# Side-chain swaps in a nanobody against a stage 0 sporulation protein A homolog

A methionine, lying beside a glutamine on a helix, marked the centre of the site examined here. The target was a stage 0 sporulation protein A homolog from Eubacteriales, possibly a single domain of it, and the binder was a nanobody. All structures and effects on binding were computed, and none was measured.

Target sequence: MKRKLLIVDDEQGIVDMMRSYFSEAYDVLTAYNGKEAIQKAQMQPDLILMDINMPGMDGLSVCRNIRNHVTCPILFCERLLKIGQWSNNK

Starting nanobody: QVQLVESGGGLVQAGGSLRLSCAASGFTSDDYATAWYRQAPGKEREWVAAIISEDDETRYADSVKGRFTISRDNAKNTVYLQMNSLKPEDTAVYYCNVNIFYDNDPYDEYWGQGTQVTVSA

Predicted complex (target, then binder):
């Protein structure tokens, strides 16, 4: 019943923090690099949070590889770290 | 040359079972994902289930959850879709989709030719 959320970031700590934050509401899938992201996209997530700046295959390259397979929104975020940091003025 | 051979389709009465197979050959990567899609006449192709080779993680479309099971036999390079409690709404051509991953390049995508599943009332 929960919608599927794929979180993609090469920094394990960020992914783990975001998984912990979202797991109450979502069936969370995680990927730590572009290859894993393409693999997990085959599970048809309902939303993808995608870090752009990853070593090797970056988030834009991942999007090109999966855009014909997934119909869900892909949110490109240079600031996935900032989503996990809520001590600021927002 | 990568080849995908789907099999196991056929005609079955509602409530029955079928097992589809997708046998893959012609590649050596251990990093691949297999998905089943289906397309009924006049409808768009719809995702059914997927399995990831690395950890055997699986997910299912809501319409088949609890009735269909995807599994893998590494020794045979074959992925199965066990379909139980079949309904007329499951009538479609079922396609195997394999995505093979390489370190330096975009993945290679392959589709089978499809196998017909027909479920009579």
């Amino acid at each position: 019943m929960k919608r599927k959320l794929l979180i993609v970031d090469d920094e394990q700590g960020i992914v783990d923090m975001m998984r912990s934050y979202f797991s109450e509401a979502y069936d969370v899938l995680t990927a730590y690099n572009g290859k894993e992201a393409i693999q997990k996209a085959q599970m048809q997530p309902d939303l993808i949070l995608m870090d752009i700046n990853m070593p090797g295959m970056d988030g834009l390259s991942v999007c090109r590889n999966i855009r014909n397979h997934v119909t869900c929104p892909i949110l490109f975020c240079e600031r996935l770290l900032k989503i996990g940091q809520w001590s600021n003025n927002k | 040359q990568v080849q995908l051979v789907e099999s196991g389709g056929g005609l079955v009465q509602a409530g029955g079972s079928l097992r589809l197979s997708c046998a893959a050959s012609g590649f050596t990567s251990d990093d691949y994902a297999t998905a089943w899609y289906r397309q009924a006449p006049g409808k768009e192709r719809e995702w059914v289930a997927a399995i990831i080779s690395e950890d055997d993680e699986t997910r299912y479309a809501d319409s088949v959850k609890g009735r269909f099971t995807i599994s893998r036999d590494n020794a045979k390079n074959t992925v199965y879709l066990q379909m139980n409690s079949l309904k007329p709404e499951d009538t479609a051509v079922y396609y195997c989709n394999v995505n093979i991953f390489y370190d330096n390049d975009p993945y290679d995508e392959y589709w089978g030719q499809g196998t017909q599943v027909t479920v009579s009332a």

Residues were numbered sequentially along each chain, without an antibody scheme. In the starting model, the binder's CDR2 and neighbouring framework covered the methionine, M43, while CDR3 reached across the target's I38 and Q42 to N65 and H69. Each step altered the best design so far, called the parent.

## 1. A50L

Introduced into the binder, A50L gave a lower predicted affinity. The CDR2 alanine had rested against the target's M43, and with leucine no reliable pose emerged. Although leucine generally suits a methionine neighbour, there was probably too little room for it here. The starting design remained the parent.

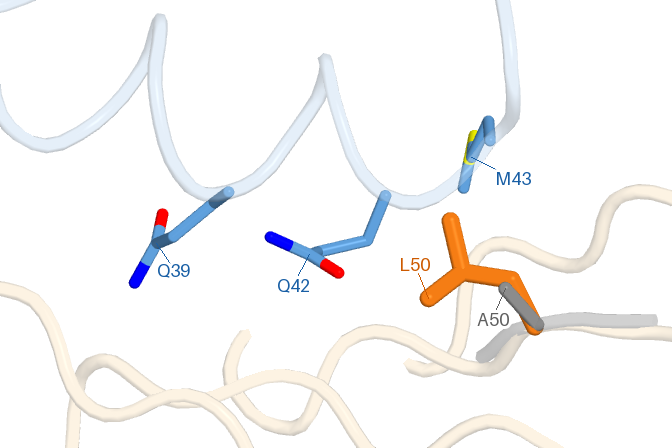
A50L, overlaid on the parent's pose, is shown near target Q39, Q42 and M43, with the old side chain gray, the new one orange and target residues blue. Here and below, any dashes link polar atoms that lie close in one sampled model; the text counts only contacts that most of the models share.

## 2. D31E and F101L

The D31E/F101L variant, modelled with the target, was seemingly no different as a binder. In CDR1, glutamate kept the aspartate's salt bridge to target K35 but not its packing. In CDR3, leucine lay against K35, whereas phenylalanine had covered target I38 and Q39. Binder N97 gained a hydrogen bond to target Q42, and binder Y107 lost its bond to the target's N65 backbone. These changes may have balanced, and neither swap was kept.

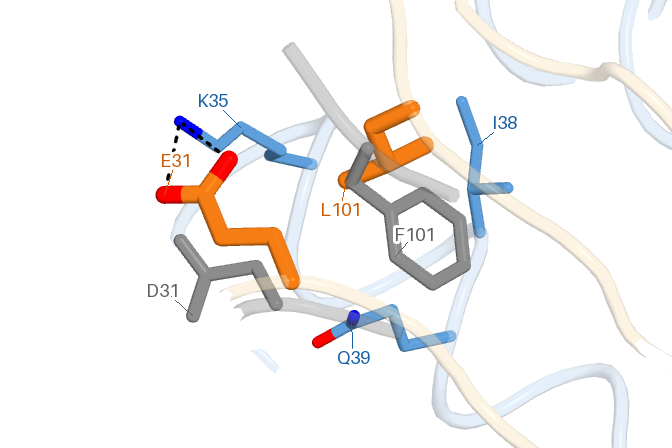
D31E and F101L are shown with target K35, I38 and Q39.

## 3. F101W

F101W yielded a binder predicted to be equivalent to the parent. The larger ring stayed on target I38, left Q39 and reached K35 and M57. Position 101 thus appeared to accept hydrophobic side chains of different sizes, without profiting from extra bulk. Phenylalanine was retained.

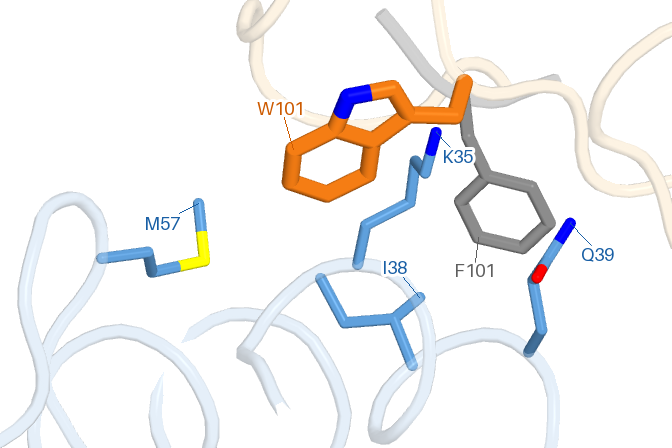
F101W is shown with target K35, I38, Q39 and M57.

## 4. E57R

Following E57R, the complex was predicted to be less stable. The CDR2 glutamate had formed a salt bridge with target K40 and lain against M43; the arginine variant could not be placed with confidence. Reversing the charge presumably turned attraction to the lysine into repulsion, and the swap was discarded.

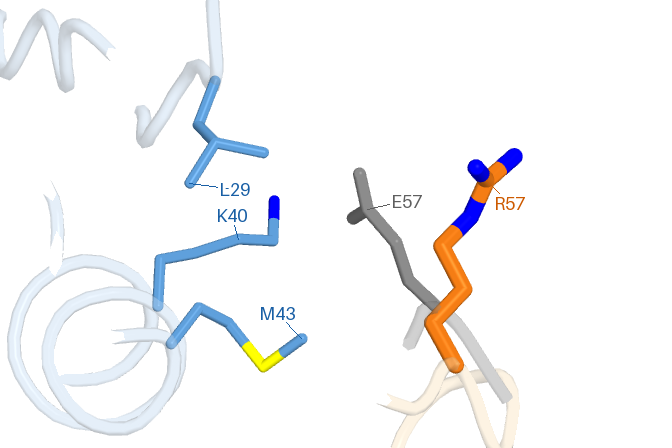
E57R is shown with target L29, K40 and M43.

## 5. R59E and N97Q

Together, R59E and N97Q compromised the computed affinity. In CDR2, R59 had stretched across target K4, D27, L29 and M43, pairing its charge with D27, while N97 in CDR3 had only grazed target Q42 and H69. The variant had no dependable pose. An acid facing D27 seemed the likelier cause, but the swaps were not separated, and both were dropped.

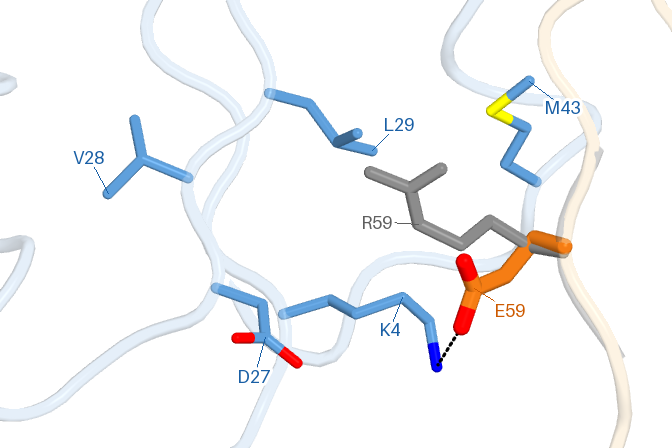
R59E is shown with target K4, D27, V28, L29 and M43.

## 6. I52H

In the model, the I52H variant was seemingly a weaker binder. The CDR2 isoleucine had packed against target Q39 and M43, and with histidine the binding mode became uncertain. A flat, polar ring was perhaps a poor substitute for an aliphatic group beside the methionine. The parent stood.

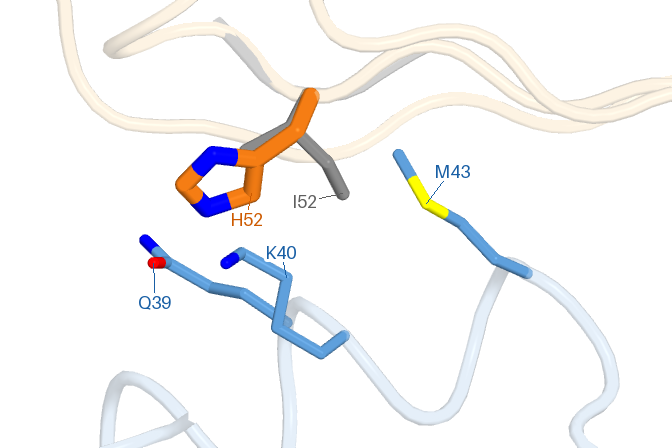
I52H, overlaid on the parent's pose, is shown with target Q39, K40 and M43.

## 7. E109D

E109D left predicted binding about where it had been. Like the glutamate, the shorter CDR3 aspartate touched target H69 and hydrogen-bonded to it, and binder N97 picked up a bond to target Q42. The histidine seemed to accommodate an acid of either length. The swap was not carried forward.

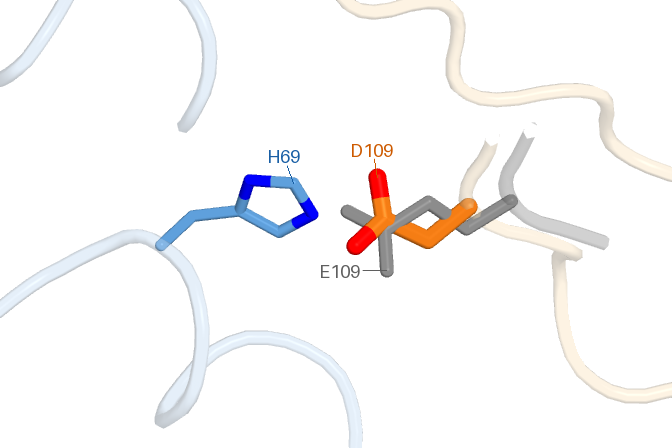
E109D is shown with target H69.

## 8. E57D and P106E

Following E57D and P106E, the modelled complex was less stable, and no trustworthy pose was found. In the parent, E57 had engaged target K40 and M43, and P106 in CDR3 had leaned on target N65. Aspartate may have been too short to reach the lysine, or replacing proline with an acid may have disturbed the loop. Neither swap was kept.

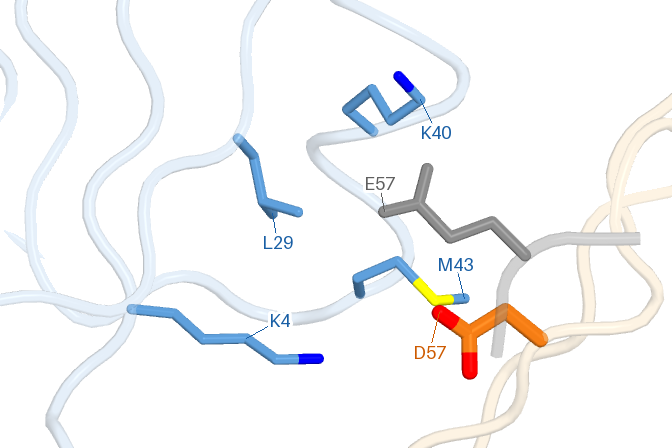
E57D is shown with target K4, L29, K40 and M43.

## 9. N99V and P106T

With N99V and P106T, predicted affinity was conserved. In CDR3, N99 had packed against target Q42 and hydrogen-bonded to it, whereas valine merely brushed I38 and Q42. Threonine lost the proline's hold on target N65. New hydrogen bonds from binder D31 to target Q39 and from binder N97 to Q42 may have compensated. The parent was unchanged.

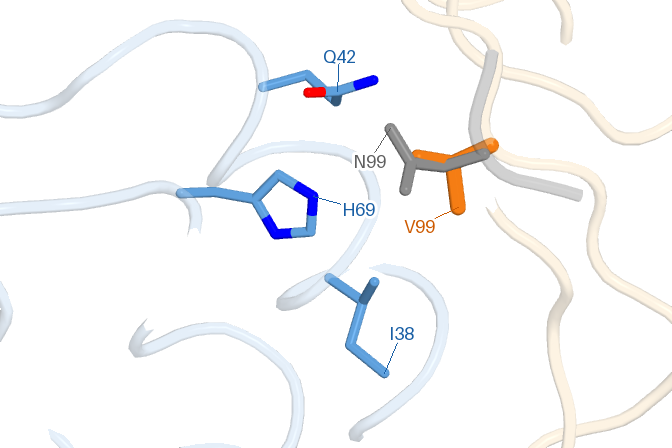
N99V is shown with target I38, Q42 and H69.

## 10. E109R

The E109R variant, modelled with the target, was seemingly a far stronger binder. Arginine preserved the glutamate's packing and hydrogen bonding with target H69, and also bonded to both the side chain and backbone of N65. The backbones of binder A33 and N97 gained bonds to target Q42, and A33 met Q39. Binder R59 lost contact with target L29, and binder Y107 its bond to the N65 backbone.

Arginine's length and hydrogen-bond donors probably let it reach groups that neither acid had engaged, seating the binder more closely around Q42. This variant became the parent.

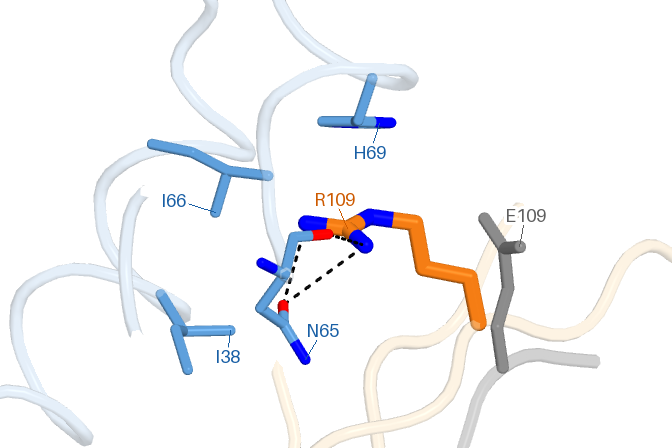
E109R is shown with target I38, N65, I66 and H69.

## 11. N99K and R109K

N99K and R109K, applied together, yielded a far looser binder by prediction. The parent's bonds from N99 to target Q42 and from R109 to target N65 and H69 gave way to an unsettled pose. Lysine lacks arginine's broad guanidinium group, and a charge at 99 may have been unwelcome near target I38. Either could have been responsible, and both swaps were rejected.

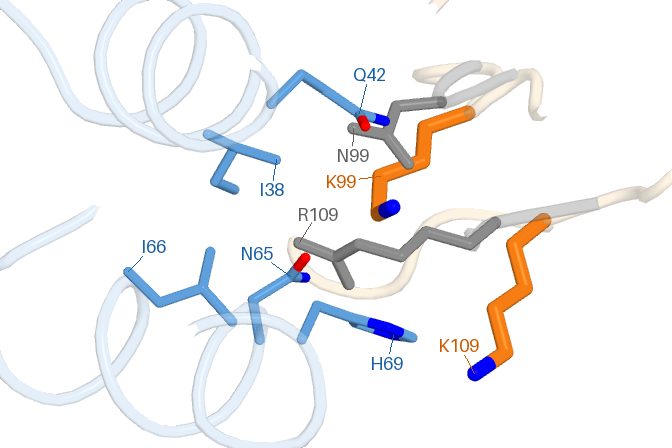
N99K and R109K are shown with target I38, Q42, N65, I66 and H69.

## 12. E54S

Following E54S, the complex was computed to be more stable. Neither residue at this CDR2 position touched the target consistently, so direct contacts did not explain the gain. In the starting model, however, E54 had lain near target E36, and a neutral serine may have relieved that repulsion. The swap joined R109 in the new parent.

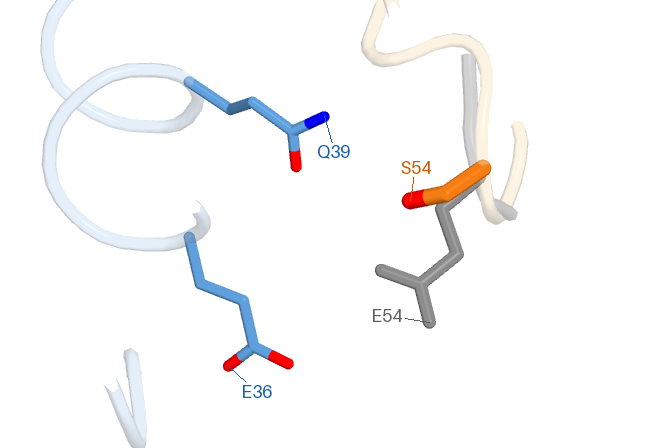
E54S is shown with target E36 and Q39.

## 13. Y107W

Y107W reduced the predicted affinity. In the current parent, this CDR3 tyrosine rested on target M57; tryptophan only skimmed M57 and N65, and binder R109 lost its hydrogen bond to target H69. The bulkier ring may have fitted poorly and displaced the nearby arginine. Tyrosine was retained.

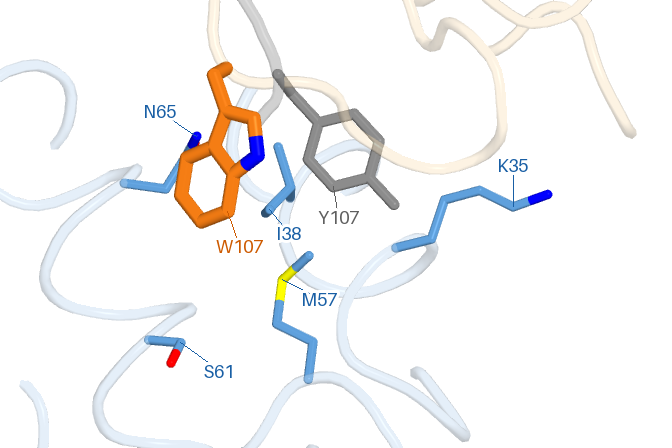
Y107W is shown with target K35, I38, M57, S61 and N65.

## 14. N99S

The N99S variant was seemingly a weaker binder in the model. Asparagine had by now only packed against target Q42, and serine kept that contact while adding a hydrogen bond. The contacts therefore did not account for the loss, although the smaller side chain may have left space unfilled. The swap was dropped.

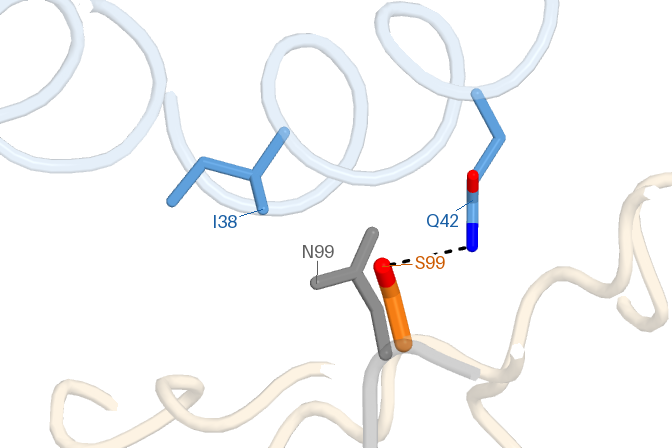
N99S is shown with target I38 and Q42.

## 15. I52T and R109E

I52T and R109E yielded a binder predicted to be far looser. Threonine retained the isoleucine's contacts with target Q39, K40 and M43, but glutamate scarcely reached target H69, to which arginine had been bonded. Binder F101 also left target Q39. The backbones of binder S53 and S54 gained bonds to Q39, and binder D55 paired with target K40, evidently without making up the deficit. Step 10 pointed to the loss of arginine as the main cause, though threonine may have contributed. Neither swap was kept.

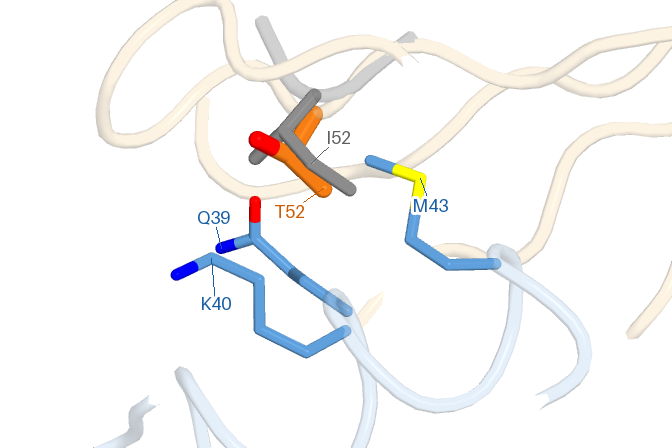
I52T is shown with target Q39, K40 and M43.

## 16. N99L and P106S

Following N99L and P106S, the predicted complex was more stable. Leucine packed against target I38 as well as Q42, where asparagine had met only Q42. Neither proline nor serine at 106 made lasting contact. Binder Y107 gained hydrogen bonds to the side chain and backbone of target N65, and binder R109 bonded to Q42. Leucine plausibly filled a space that valine and serine could not, but the serine at 106 may also have helped by relaxing the loop. Both swaps were kept.

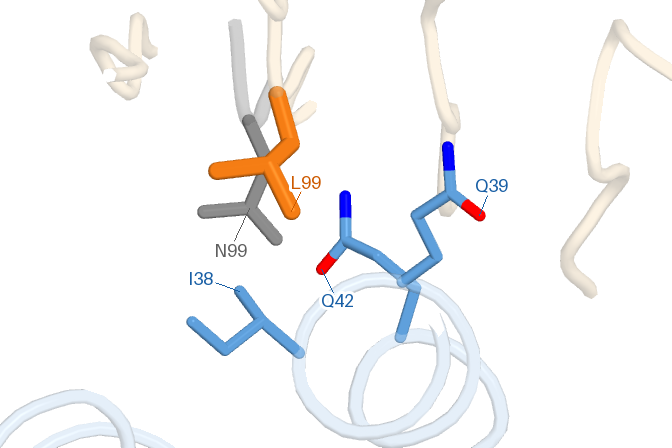
N99L is shown with target I38, Q39 and Q42.

## The best design and the preferences of the site

The best design carried E54S, N99L, P106S and E109R. Its interface was modelled with confidence, and it was predicted to bind far better than the starting nanobody.

Final nanobody: QVQLVESGGGLVQAGGSLRLSCAASGFTSDDYATAWYRQAPGKEREWVAAIISSDDETRYADSVKGRFTISRDNAKNTVYLQMNSLKPEDTAVYYCNVLIFYDNDSYDRYWGQGTQVTVSA

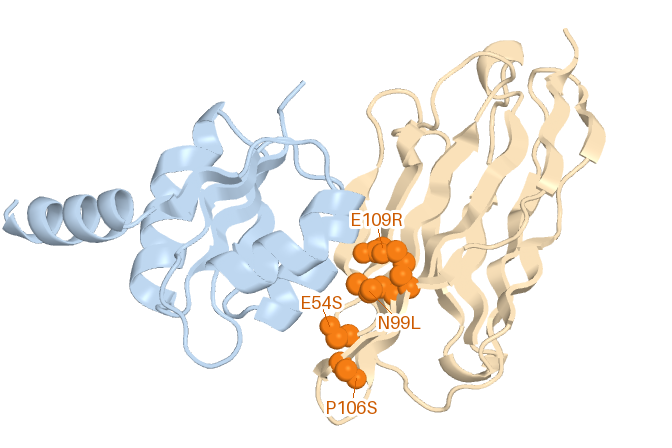
The whole final complex is shown with the target pale blue, the binder pale orange and the side chains that differ from the start as orange spheres.

Around the target's M43, the predictions favored a small residue at binder position 50 and an aliphatic one at 52, flanked by glutamate at 57 for target K40 and arginine at 59 for target D27. Target Q42 served as a hydrogen-bonding hub for binder A33, W47, N97 and R109, and binder D31 paired with target K35.

In CDR3, they favored arginine at 109, within reach of target H69, N65 and Q42, which gave the clearest single gain. Tyrosine at 107 suited N65, and hydrophobic residues at 99 and 101 covered target I38, although leucine at 99 was tested only alongside S106. A neutral residue was preferred at 54, near target E36.

The predictions argued against extra bulk at 50 or 107, histidine at 52, a positive charge at 57 and serine at 99. Less certainly, because these came in paired swaps, they also disfavored an acid at 59, a shorter acid at 57, glutamate at 106 and lysine at 99 or 109.